# Mutating a minibinder against a hotdog family dehydratase

The site on this hotdog family 3-hydroxylacyl-ACP dehydratase from Gammaproteobacteria posed a mixed chemical problem. Hydrophobic side chains lay beside acidic ones and next to a strand with backbone groups available for hydrogen bonding. A binder had to cover the greasy surface without leaving polar groups buried and unpaired.

Target sequence: MTHADLQQLLPHRNSALWLHSIGDHDENSIRGCCRADCLQQLHEPAPLMLFEAAAQLCAAHGALYAGNTAIKAAHIGKVSGVRLHAPLQPGTELLQLQATRLGHSPHSALYSFDIRQQQQPLLDGQLLVVLSHA

Starting binder, 92 residues: GATLRFEEEDGKKYFVLTVKPDDSPAEIEAALKRIREAGFPAEQVRLARAMARYYQPQAKQIGASAAWIRMRFKPEGDTIDLHDFTVPLPIQ

Predicted starting complex, target first:
Amino acid sequence: MTHADLQQLLPHRNSALWLHSIGDHDENSIRGCCRADCLQQLHEPAPLMLFEAAAQLCAAHGALYAGNTAIKAAHIGKVSGVRLHAPLQPGTELLQLQATRLGHSPHSALYSFDIRQQQQPLLDGQLLVVLSHA
Amino acid sequence: GATLRFEEEDGKKYFVLTVKPDDSPAEIEAALKRIREAGFPAEQVRLARAMARYYQPQAKQIGASAAWIRMRFKPEGDTIDLHDFTVPLPIQ
């Protein structure tokens, strides 16, 4: 799924859209990429903030697998267990994202996620996504 | 301005910073200064600043009536509670 297709799926625009592309996905998992330079716009060295890219991946997964349920909005309810395994290295264009849906209800979904740089662990944790219906 | 409180749970100290869409940069920086002065690591203050910078404009853009960025950090790791930030999905 390309950047233009992502804008049909997610409301984020311009510098707020950190998700670059979506790869393989199924009912309980999704892969994708984000640009390694997404943090530069914040002028703050906070690699832990990369959980936002994972949240965008989870929101995209929710939109893809919503079924007949009209989802109006999604937001981060909680981010927990976040671990940074290494400093973010220069010279990489894309970071690899993966998320697994651990559980869900009509109103929320819990995901585990991991972010890798050049196949090496960078950040992992859990996200609770809260869903609003029309 | 930005609402800041400190909490204790199981003998560990946390801060809870809530940022509203209409909080000024000066009010947010004042709250961050209080967190730093309370002895929390500089890395946690930097993350809280980055979150405020990213999420506050998003809350304004989507017209949230009460957008809250609530951050809660543990001494040994990061547990972050986010409230009133919405990622709208496309409406078909």

All structures and binding outcomes here came from a predictive model, and none was measured. The starting binder laid its second helix against the target, with binder L47 and M51 on target M49, and binder R49 and R53 salt-bridged to target E44. Each round mutated the reference, meaning the best design so far, and was compared with it.

Round 1. R to F at position 53, with I to L at position 80, was predicted to bind far worse. Binder R53 had formed a salt bridge with target E44 and a hydrogen bond to the backbone of target L42, neither possible for a phenyl ring. Binder I80 had only grazed target V79. The model could not place the variant reliably, so its contacts were unknown. Both mutations were dropped.

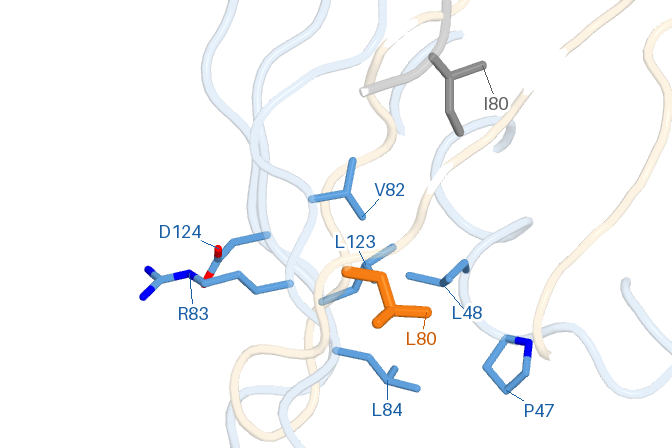
I to L at position 80, overlaid on the earlier pose near target L48, V82 and R83, with the old side chain gray, the new one orange and target residues blue. Each close-up shows one of several predicted models, with close polar atoms joined by dashes; the text goes by what most predictions agree on, which may be fewer bonds.

Round 2. Pairing R to F at position 53 with D to E at position 84 made the binder far less likely to bind, by the model. Again no dependable pose emerged. Binder D84 had made no lasting target contact, so loss of the arginine seemed the likelier cause. The reference stood.

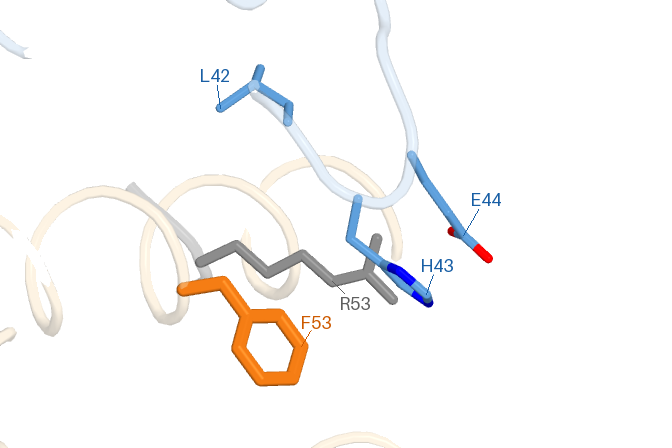
R to F at position 53, with target L42, H43 and E44.

Round 3. I to R at position 62 left predicted binding about the same. The isoleucine, on the binder's second helix, had no steady target partner, and the arginine only brushed target P11. The new charge apparently found little to act on, and it was not kept.

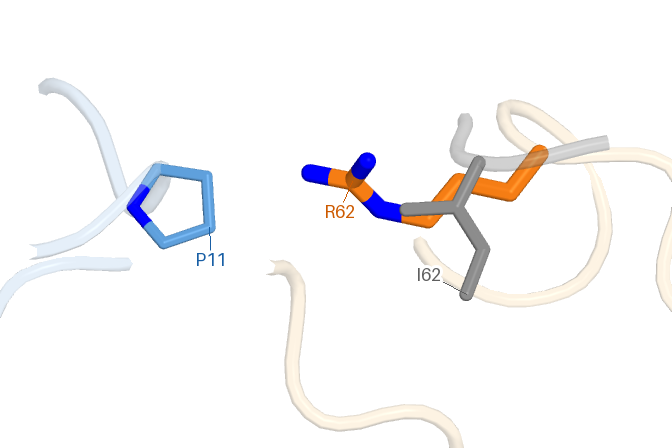
I to R at position 62, with target P11.

Round 4. With T to S at position 79 and L to D at position 82, the design was predicted to bind better. In this binder loop, L82 had rested on target F51 and V79, whereas D82 lay against target S80. Binder S79 packed on target R83, where threonine had only skimmed target G81, and binder I80 settled onto target V79 and V82. The more polar loop may have fitted the target strand better while I80 supplied hydrophobic contact. Neither mutation could be credited alone, and both entered the new reference.

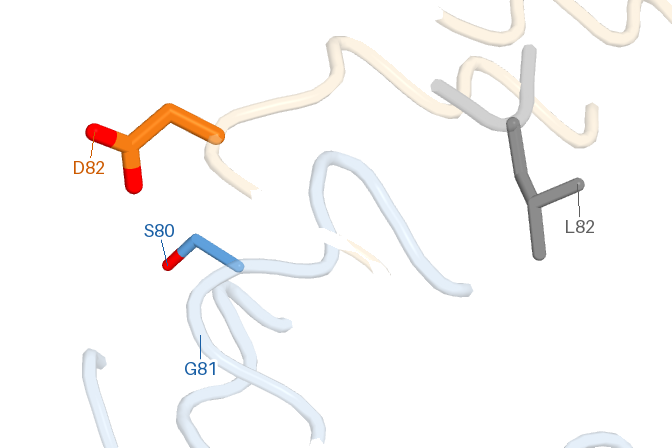
L to D at position 82, with the old binder overlaid on the new pose beside target S80 and G81.

Round 5. The model expected worse binding from R to K at position 46 plus D to Y at position 84. Binder K46 stayed against target E44 but exchanged target P45 for A46. Binder Y84 packed on and hydrogen-bonded to target K78, which the aspartate had hardly reached. Meanwhile binder R49 and R53 lost their packing on target E44 and L42, respectively, perhaps outweighing that gain. Neither mutation was retained.

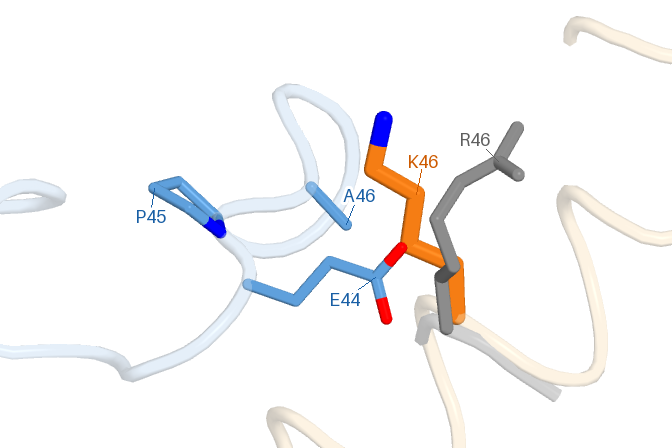
R to K at position 46, with target E44, P45 and A46.

Round 6. R to F at position 53, combined with H to Q at position 83, was predicted to bind far worse. In the reference, binder R53 hydrogen-bonded to the backbone of target L42 and H43, and binder H83 paired backbone to backbone with target V79. The variant had no trustworthy pose and was discarded. Although never tested alone, F53 was common to every loss of pose so far, suggesting that this target loop needed a hydrogen bond donor.

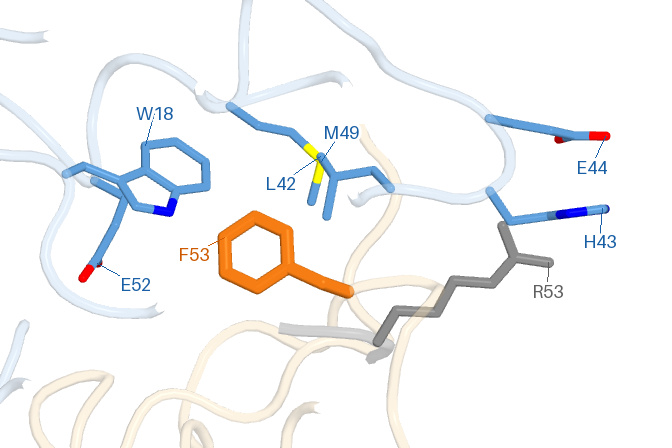
R to F at position 53, among target W18, L42, H43, E44, M49 and E52.

Round 7. Y to F at position 54 left the binder about as likely to bind, by the model. Removing the hydroxyl cost the hydrogen bonds to target E52, Q56 and the A16 backbone, but the ring still packed on target A16, W18, L42, M49 and E52. Elsewhere, binder F85 gained a backbone hydrogen bond with target G77. Ring packing seemed to matter more than the hydroxyl, though that gain may have masked a cost. The reference kept its tyrosine.

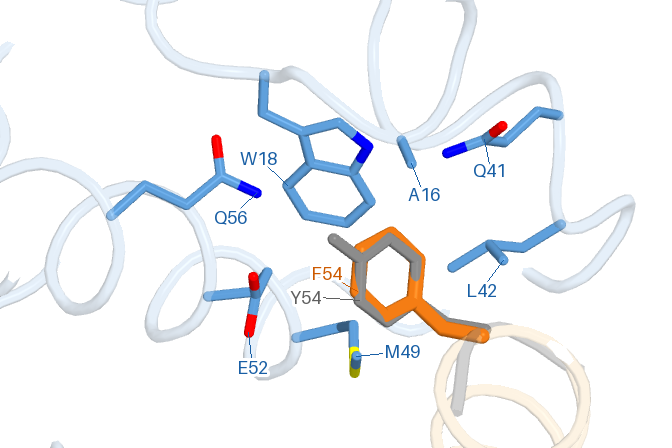
Y to F at position 54, among target A16, W18, L42, M49, E52 and Q56.

Round 8. On its own, I to L at position 80 was predicted to bind worse. Binder I80 had packed on target L48, F51, V79 and V82, with backbone hydrogen bonds to target G81 and V82. Leucine barely reached target L48 and V82, and binder S79 left target R83. With size unchanged, the different branching probably fitted this loop poorly. The isoleucine stayed.

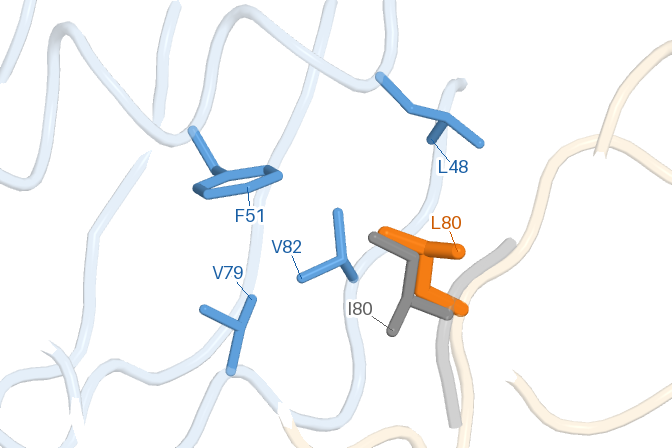
I to L at position 80, with target L48, F51, V79 and V82.

Round 9. The variant carrying Y to R at position 54 and D to E at position 82 was less likely to bind, by the model. Binder R54 formed a salt bridge with target E52 and kept the hydrogen bond to the target A16 backbone, but lost the ring's packing on target A16, W18 and L42. Binder E82 left target S80, and binder R53 let go of target L42. A salt bridge may have been poor compensation for aromatic packing, although E82 could have shared the blame. Both were dropped.

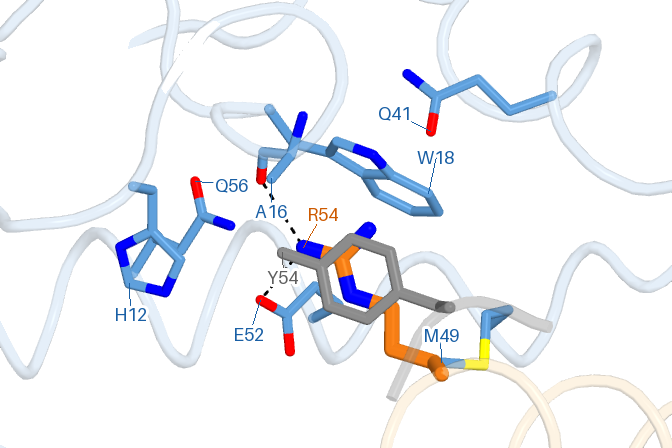
Y to R at position 54, with target A16, W18, M49, E52 and Q56.

Round 10. S to A at position 65 was predicted to bind far worse. Neither side chain made steady contact with the target, so direct contacts did not explain the result. Binder R53 lost its hold on target L42, and binder R49 its packing on target E44. The serine may have shaped the binder loop following the helix, and it was kept.

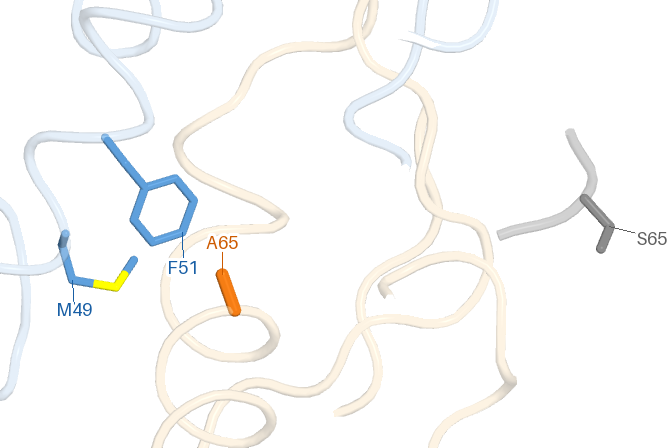
S to A at position 65, with the old binder overlaid on the new pose and target M49 and F51 drawn.

Round 11. Y to F at position 54, together with I to A at position 80, made little difference to predicted binding. Binder F54 again preserved the ring packing without the hydrogen bonds. Binder A80 had no steady target contact, but the pose shifted and binder D81 formed a salt bridge with target R83. That rearrangement may have offset the loss, which the leucine variant had failed to do. The reference was unchanged.

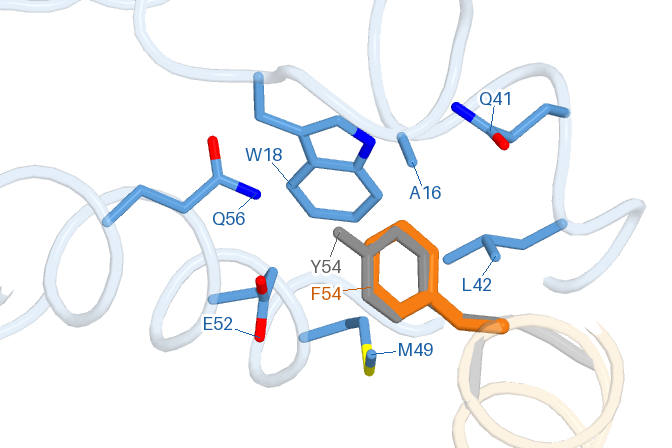
Y to F at position 54, shown with target A16, W18, L42, M49, E52 and Q56.

Round 12. P to V at position 88 made the binder more likely to bind, by the model. Proline had grazed target H75, and valine only grazed target I76, but the pose moved. Binder I80 left target L48 and F51, binder Y55 reached target F51, and binder Q61 hydrogen-bonded to the target P11 backbone. Binder H83 now paired with target G81 and V82, F85 with target V79, and V87 with target G77. Proline lacks a backbone NH, whereas valine favors strands, so the mutation plausibly helped the binder's fourth strand align with the target's. This design became the reference.

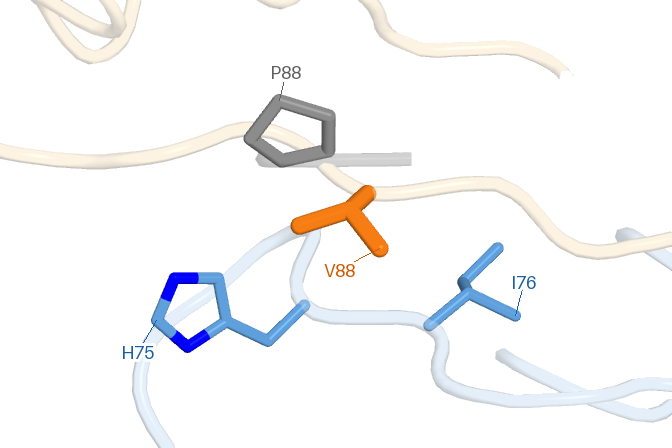
P to V at position 88, with target H75 and I76.

Round 13. Far worse binding was predicted for Y to F at position 55 with D to E at position 82. Binder F55 kept target F51 and reached target I76, but gave up packing on target M49 and E52 and the hydrogen bond to E52. Binder E82 lost target R83, and binder R53 lost its backbone partners, target L42 and H43. The hydroxyl may have held the helix in place, but its effect was not separated from that of E82. Neither mutation was carried forward.

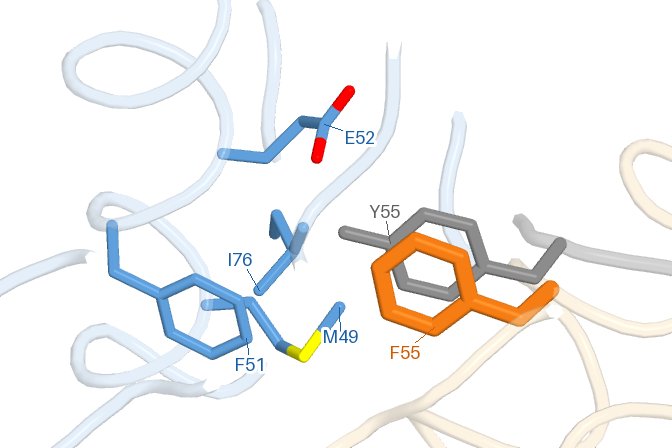
Y to F at position 55, with target M49, F51, E52 and I76.

Round 14. Q to P at position 58 and F to M at position 85 left the design far less likely to bind, by the model. Binder P58 lost the glutamine's light touch on target H12 and A16, and may have distorted the helix. Binder M85 retained target F51 and V82 but lost both packing and backbone pairing with target V79. Binder R53 also released target L42. Either mutation could have been responsible, and both were discarded.

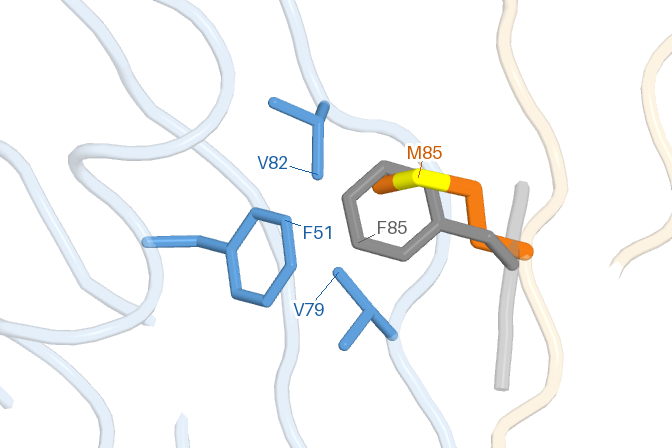
F to M at position 85, with target F51, V79 and V82.

Round 15. D to N at position 81, alongside F to Y at position 85, was predicted to bind worse. Binder N81 packed on target R83 and hydrogen-bonded to the target L84 backbone, where aspartate had made only slight contact. Binder Y85 kept the phenylalanine's contacts, but binder T86 left target K78 and binder V87 lost its pairing with target G77. A hydroxyl on this hydrophobic patch may have nudged the strand away, though the mutations were not tested separately. The reference stood.

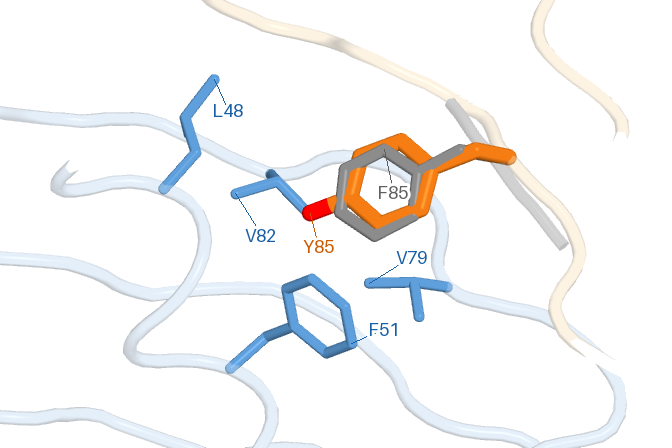
F to Y at position 85, with target L48, F51, V79 and V82.

Round 16. After H to L at position 83, the binder was predicted to bind far worse. Binder H83 had packed on target L48 and V82 and paired with the backbone of target G81 and V82. In a shifted pose, L83 packed on target F51 and V79 and paired with V79, while binder I80 returned to target L48 and F51. Leucine's preference for that greasy patch may have pulled the strand back toward its earlier alignment. The histidine was kept.

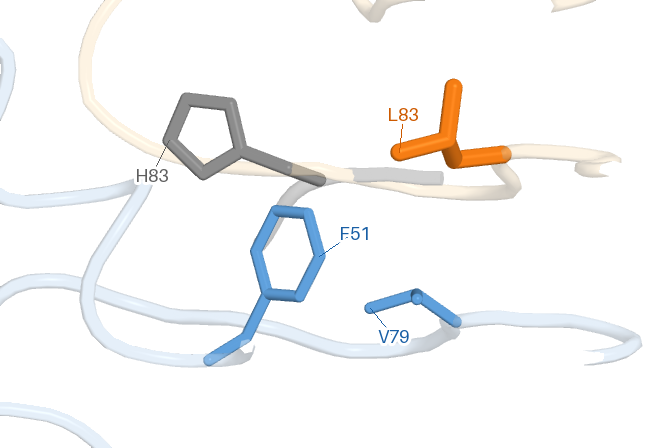
H to L at position 83, with the old binder overlaid on the new pose beside target F51 and V79.

The best design came from round 12 and carried T to S at position 79, L to D at position 82 and P to V at position 88. It was predicted to bind far better than the start, with a confidently modelled interface.

Final binder: GATLRFEEEDGKKYFVLTVKPDDSPAEIEAALKRIREAGFPAEQVRLARAMARYYQPQAKQIGASAAWIRMRFKPEGDSIDDHDFTVVLPIQ

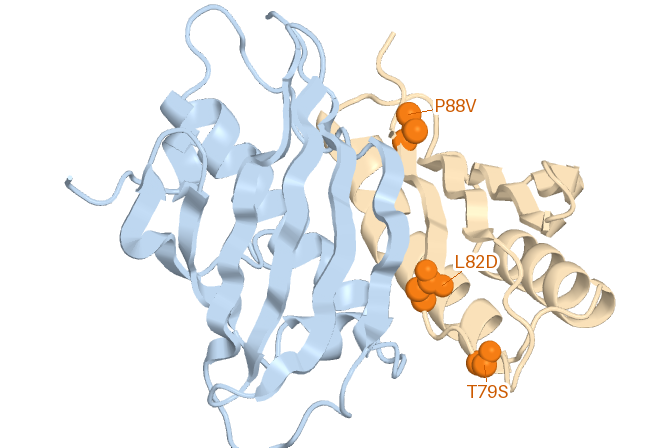
The final complex, with the target pale blue, the binder pale orange and side chains that differ from the start as orange spheres.

Overall, the predictions favored a helix and a strand working together. On the binder's helix, they favored arginine at 53 for target E44 and the L42 and H43 backbone, and an aromatic ring at 54 against target W18 and M49, with its hydroxyl optional. Binder L47 and M51 supplied hydrophobic cover for target M49, and Y55 reached target F51 while hydrogen-bonding to target E52. On the binder's strand, they favored histidine at 83, phenylalanine at 85 and valine at 88, with backbone pairing along target G77 to V82, preceded by a polar loop containing S79 and D82.

The single mutations to avoid, by the model, were alanine at binder position 65 and leucine at 80 or 83. Phenylalanine at 53, proline at 58 and glutamate at 82 appeared only in pairs that were predicted to bind worse. New local contacts often gave no predicted benefit when the helix lost its hold on the target loop or the strands came out of alignment.